# Side-chain changes in a minibinder against the mitochondrial 10 kDa heat shock protein

The target was the mitochondrial 10 kDa heat shock protein from Amniota.

Target sequence: MAGQAFRKFLPLFDRVLVERSAAETVTKGGIMLPEKSQGKVLQAKVVAVGSGSKGKGGEIQPVSVKVGDKVLLPEYGGTKVVLDDKDYFLFRDGDILGKYVD

Starting binder sequence: SRRRERERLFEIYDRAMDQAKREYESYIEAFERELARLDAEAAAAGGSPGALAENRRRYEEASRRFLERLERMQEYYERFFERLAELLAAL

The predicted pose of the binder on its target:
């Protein structure tokens, strides 16, 4: 039901709401990773999208991703939104580095 | 004329979209300012477990207020644009 809870974000214009993937704290062999060696998780799942922004010709330019897409985020940026004790982040569509296609 | 009236309705639409975007940007800027203030207050409190828990609770309250503002904005503009679409269809 997370997607239904975030339908209230629909007027996001050119912004996208994402949920970052969990960070790994243990190696495949069971060894605890030190905090210094844990990279910031830059993979995320799109949970809500805006309708886009007005282009130079007056047309709405839709965002490049859709709900459910896996994306790669920049290390810096995004605005944290906390809902039901979970962290989500708002990013401009143009600031998302890419999306994963299987 | 029908052409002139259609042009007027598109001008109204364009102005409303510009206003909606400005309101949205204002809401997100205010939200970001509130979050920055909450972070500064938590840092000044020294980062005790109690201070961190209070900071997180306040983050969620701010986030919910922000989302409620967006929801109210969505409801208003959806009705406004639906009415414009009806007027355009009647031309």
């Amino acid at each position: 039901m997370a997607g239904q809870a975030f339908r209230k974000f629909l007027p996001l214009f050119d912004r996208v709401l994402v949920e970052r993937s969990a960070a790994e704290t243990v190696t495949k062999g069971g060894i605890m990773l030190p905090e210094k060696s844990q990279g910031k998780v830059l993979q995320a799942k799109v949970v809500a999208v805006g309708s886009g922004s007005k282009g130079k010709g007056g047309e709405i330019q839709p965002v490049s991703v859709k709900v459910g897409d896996k994306v790669l985020l920049p290390e810096y940026g995004g605005t944290k939104v906390v809902l039901d004790d979970k962290d989500y982040f708002l990013f401009r569509d143009g600031d998302i580095l890419g999306k994963y296609v299987d | 004329s029908r052409r002139r009236e259609r042009e007027r309705l598109f001008e109204i639409y364009d102005r409303a979209m510009d206003q909606a975007k400005r309101e949205y940007e204002s809401y997100i800027e205010a939200f970001e300012r509130e979050l920055a203030r909450l972070d500064a207050e938590a840092a000044a409190a020294g980062g005790s477990p109690g201070a961190l828990a209070e900071n997180r609770r306040r983050y969620e309250e701010a986030s919910r207020r922000f989302l409620e503002r967006l929801e109210r904005m969505q409801e208003y503009y959806e009705r406004f644009f639906e009415r414009l679409a009806e007027l355009l269809a009647a031309l």

All structures and binding outcomes here were predicted by computation, and none was measured.

## The target strand and the two binder helices

The first mutant was S63->I, in binder helix 2. S63 had rested against target V81 and V82 and hydrogen-bonded to the V82 backbone. The predicted verdict was much weaker binding. No reliable pose emerged. Isoleucine is bulkier and lacks a hydroxyl, so it probably suited neither the space nor the backbone.

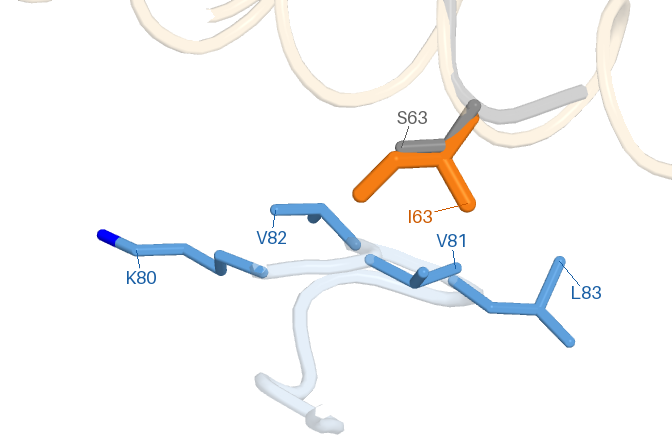
S63->I overlaid on the earlier pose near target K80 to L83, with the old side chain gray, the new one orange and target residues blue. These views use one predicted model apiece and draw its polar contacts as dashes; only those that persist from model to model count as bonds in the text.

E25->D/E32->N shortened two helix 1 side chains. E25 had formed a salt bridge with target R15, near the like-charged target D14, and E32 had hydrogen-bonded to target T79. This form was predicted to grip far less tightly than the starting design, still the running best. Its placement was uncertain, and either shorter side chain may have fallen short of its partner.

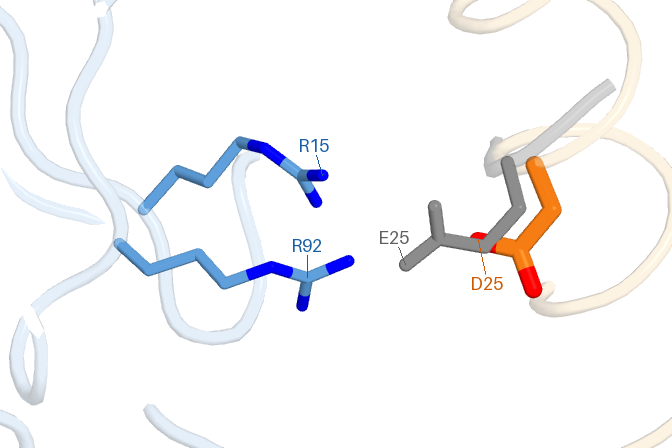
E25->D overlaid on the earlier pose, with target R15 and R92.

F31->H/Y59->Q replaced an aromatic residue on each helix. F31 had lain against target T79 and V81, and Y59 against target K80 and V82. Here the pair raised predicted binding and became the running best. H31 hydrogen-bonded to the target K80 backbone and Q59 also bonded to K80, while binder L35 gained contact with K80 and binder F66 with target V81. Polar partners may suit this part of the strand, though neither change was tested alone.

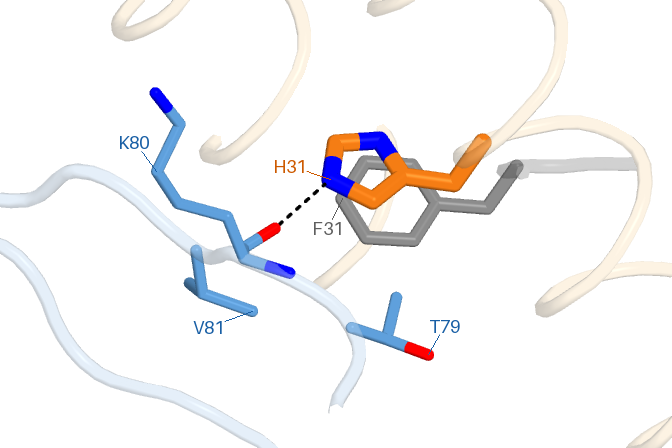
F31->H beside target T79, K80 and V81.

I28->Y/Q59->T altered helix 1's I28, which touched target T79, and the glutamine bonded to target K80. The verdict on computed binding was a decline. Y28 reached target R15 and L90 as well as T79, but T59 lay against target V82 without the K80 bond. The extra packing may not have repaid that loss.

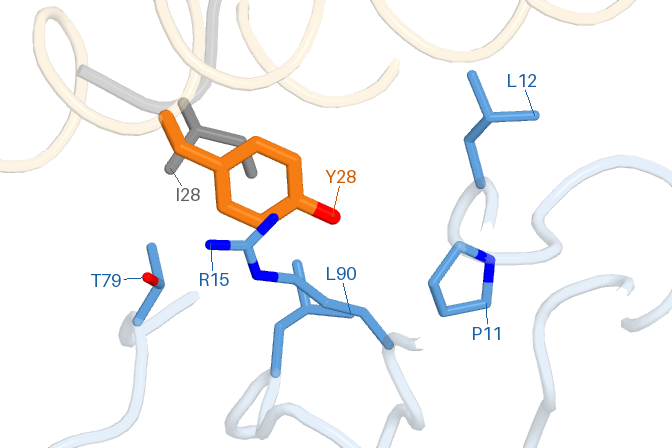
I28->Y among target P11, L12, R15, T79 and L90.

## Helix 2 and the target's hydrophobic surface

E25->T/E60->L removed two carboxylates. E25 now paired with target R15 and R92, while E60, in helix 2, lay along target V82 and L83 and bonded to the backbone of D84 and D85. This form was expected to hold the target far less tightly. It had no dependable pose. Leucine could have preserved the packing but not the hydrogen bonds, and threonine could not form salt bridges.

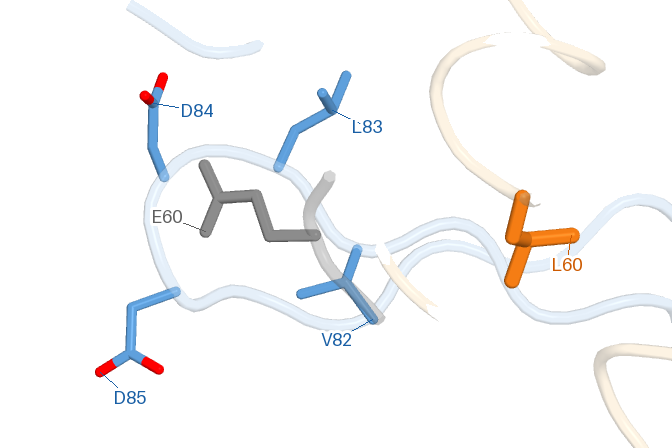
E60->L overlaid on the earlier pose, with target V82 to D85.

L70->V shortened a helix 2 residue that had only grazed target F9. Here the change raised modelled binding and joined the running best. V70 settled against target L12, while binder Q74 lost contact with target L10. The smaller hydrophobic group possibly fitted this loop better.

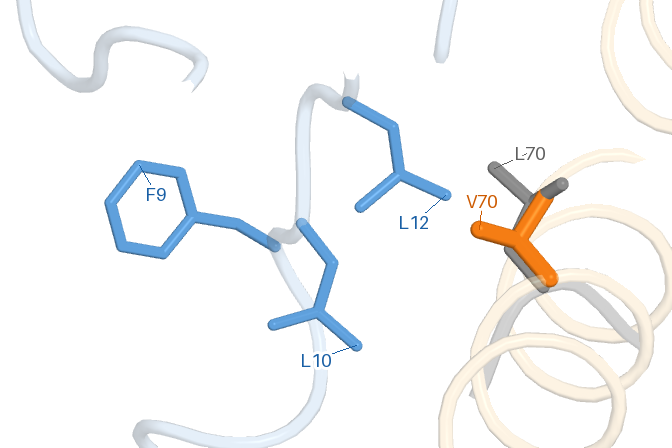
L70->V near target F9, L10 and L12.

S63->R/E75->Q changed the serine bonded to target V82 and a helix 2 glutamate with no lasting target contact. Predicted binding worsened sharply. The complex could not be placed reliably. Arginine crowding the strand seemed the likelier cause, given the response to isoleucine at 63.

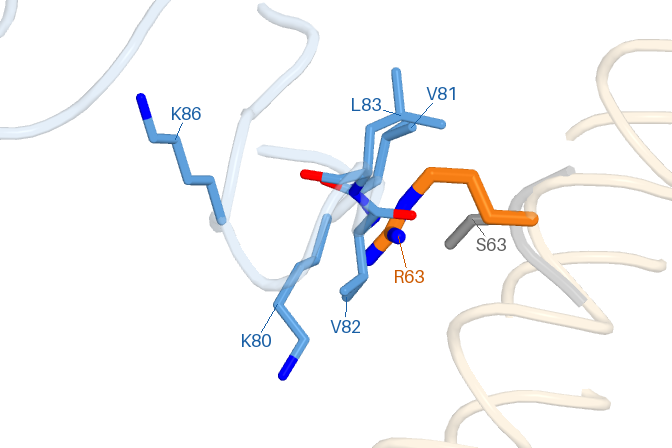
S63->R overlaid on the earlier pose, with target K80 to L83 and K86.

Q59->D/F66->I replaced a hydrogen-bond partner of target K80 and the helix 2 ring covering target V81 and L90. This form had a much looser predicted grip, and no convincing pose. Aspartate might have been too short despite its complementary charge, or isoleucine too small to cover the hydrophobic patch.

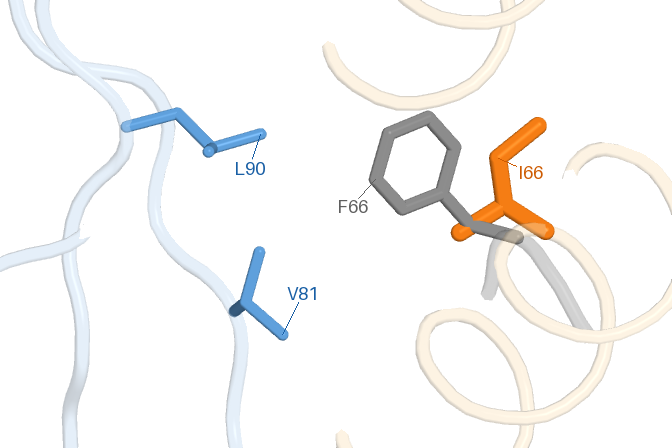
F66->I overlaid on the earlier pose, with target V81 and L90.

## Polar contacts along the strand and around target R15

H31->D/Q59->L changed the residues hydrogen-bonded to target K80. Here the pair greatly lowered predicted binding. D31 bonded to target T79 instead, L59 scarcely met K80, and binder E60 lost its contacts with target L83 and the D84 backbone. Giving up the K80 bonds may have loosened the neighboring interface.

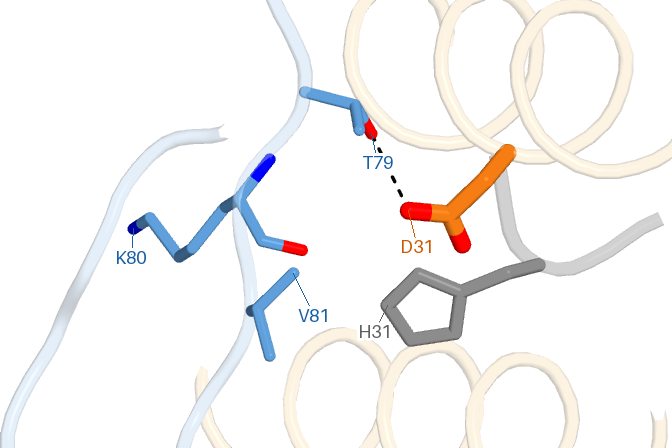
H31->D beside target T79, K80 and V81.

I28->V/R56->Q altered the isoleucine against target T79 and a helix 2 arginine that paired with target D85 and D87 and bonded to the D85 backbone. The computed verdict was far poorer binding. No trustworthy pose resulted. Losing the positive charge at this acidic patch was a plausible cause, although valine could have contributed.

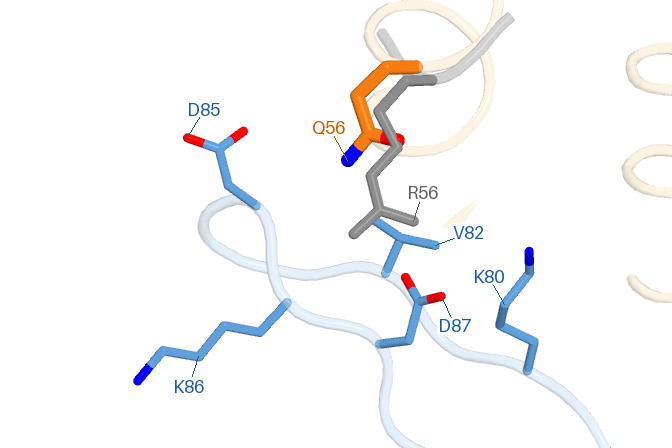
R56->Q with target K80, V82, D85, K86 and D87.

E25->K/E60->T again replaced the glutamates facing target R15 and R92 and the target's V82 to D85 stretch. This form was predicted to grip much more weakly. K25 found no stable partner, T60 only brushed target V82, and binder R64 no longer lay against target L83. Lysine was presumably ill suited to the arginines, and threonine too short to reach the backbone.

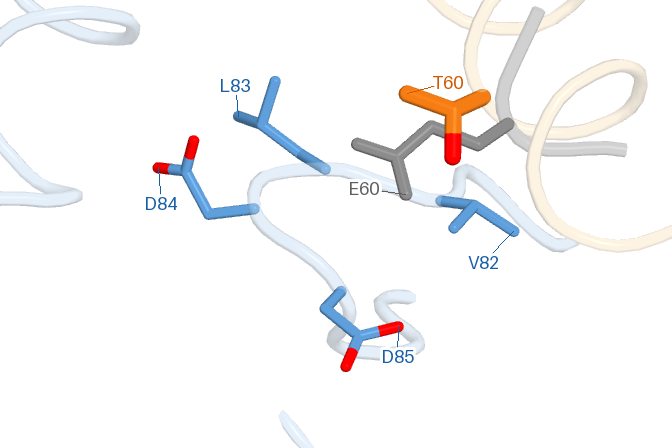
E60->T beside target V82 to D85.

E25->S/E32->L removed the carboxylates that engaged the target arginines and T79. Here expected binding fell steeply. S25 made no persistent contact, L32 touched T79 without a hydrogen bond, and binder F66 lost target L90. Packing alone apparently did not replace the polar interactions.

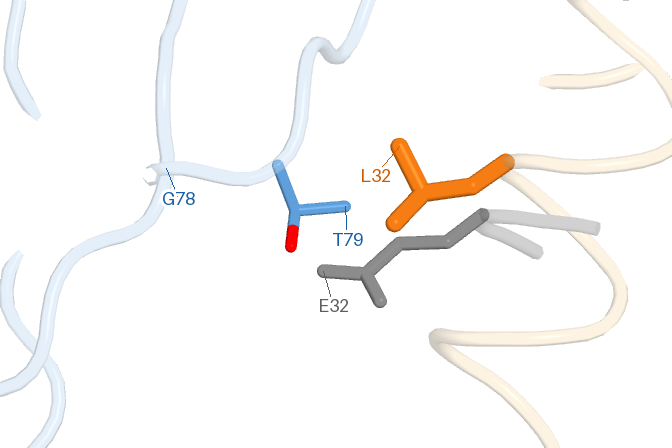
E32->L near target G78 and T79.

L35->Y/S63->D enlarged the helix 1 leucine against target K80 and the serine against target V81 and V82. Binding, as modelled, worsened greatly. The pose was unresolved. A carboxylate pressed against valines would probably be costly, but the tyrosine's share could not be separated.

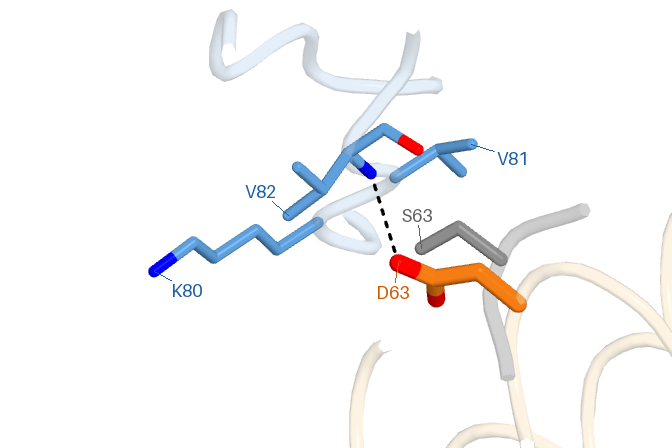
S63->D overlaid on the earlier pose, with target K80, V81 and V82.

## The middle and far end of helix 2

E75->I changed a residue with no sustained target contact. This form was predicted to grip about as tightly as the running best and was not kept. I75 likewise stayed clear of the target, and a new contact between binder R56 and target V82 brought no evident benefit.

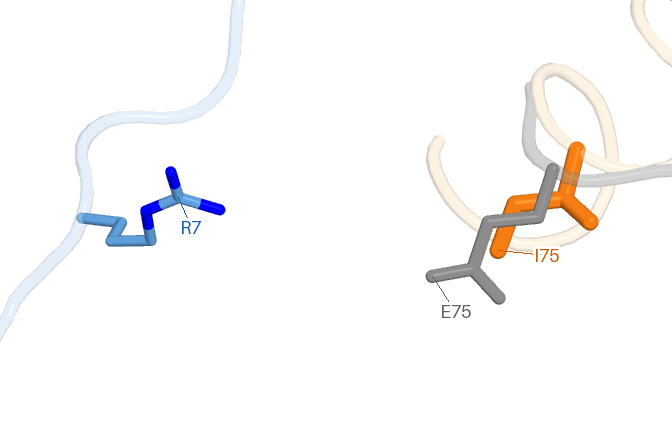
E75->I shown with target R7.

E75->S put a small polar group in place of the same unengaged glutamate. Here predicted binding stayed roughly steady, and the running best retained E75. Serine also found no partner, suggesting that this position lay outside the working interface.

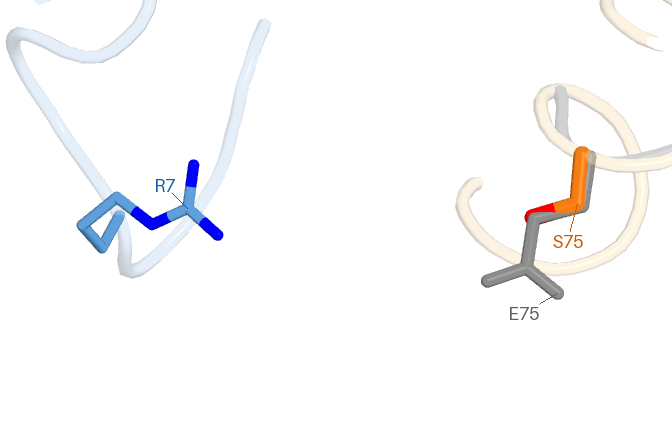
E75->S shown with target R7.

I28->K/S63->T changed the isoleucine on target T79 and the serine bonded to the target V82 backbone. The predicted verdict was a large loss of binding. No credible pose was obtained. Threonine kept a hydroxyl, so its added methyl may have been too bulky, though the charge at 28 could also have been responsible.

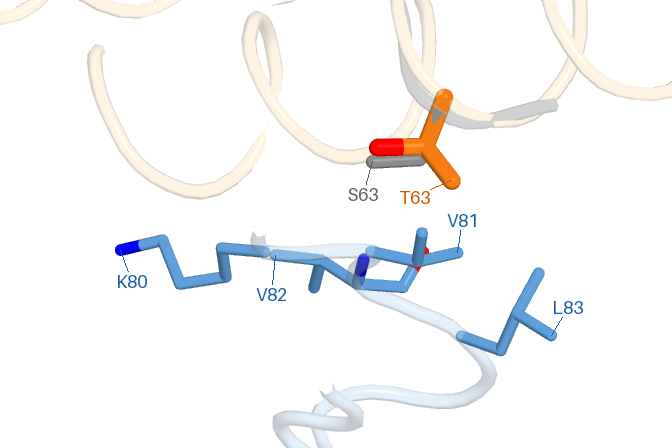
S63->T overlaid on the earlier pose, with target K80 to L83.

L67->V/Q74->R altered a leucine against target V81 and L83 and a glutamine against target L12. This form was predicted to grip more tightly and became the running best. V67 touched target F9 and L83, R74 stayed against L12, and binder I28 gained contact with target R15. A closer fit to the F9 loop was possible, but neither change could be credited alone.

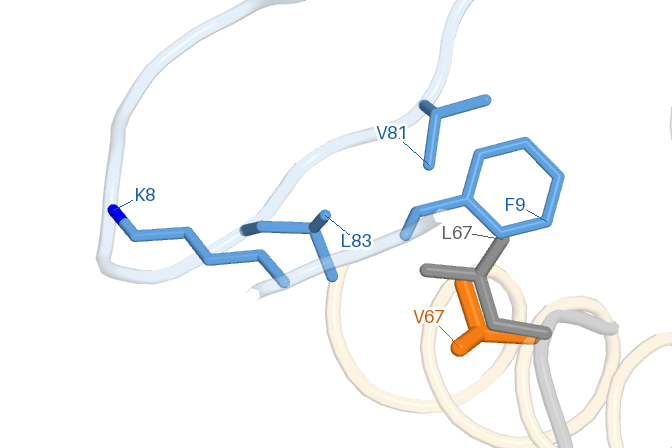
L67->V among target K8, F9, V81 and L83.

## The interface as a whole

The best design carried F31->H/Y59->Q/L67->V/L70->V/Q74->R. Its interface was modelled with confidence, and its predicted binding was far better than that of the starting design.

Final binder sequence: SRRRERERLFEIYDRAMDQAKREYESYIEAHERELARLDAEAAAAGGSPGALAENRRRQEEASRRFVERVERMREYYERFFERLAELLAAL

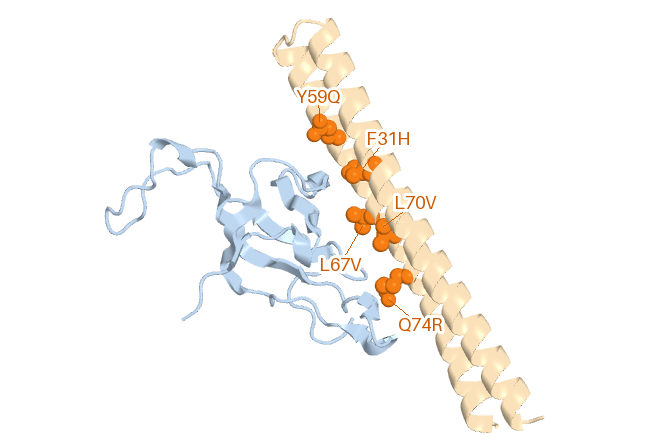
The final complex, with the target pale blue, the binder pale orange and the side chains that differ from the start as orange spheres.

The predictions favored a binder that met the target's T79 to D85 stretch with hydrogen bonds, many of them to its backbone. Binder H31 and Q59 served target K80, E32 served T79, and E60 reached the backbone of D84 and D85. Position 63 appeared to need a small hydroxyl side chain, since every larger replacement came with a steep predicted loss.

The favored design also matched charges, with binder E25 facing target R15 and R92, and R56 facing target D85 and D87. Its hydrophobic contacts came from binder I28 and F66 near target L90 and from compact valines at 67 and 70 near target F9, with R74 alongside target L12. Position 75 tolerated both isoleucine and serine.

The predictions argued against adding bulk at 63, shortening or neutralizing the charged side chains at 25, 32, 56 and 60, and trading the bonds to target K80 for packing. Most of these preferences came from paired changes, so the evidence for individual residues was firmest at 63, 70 and 75.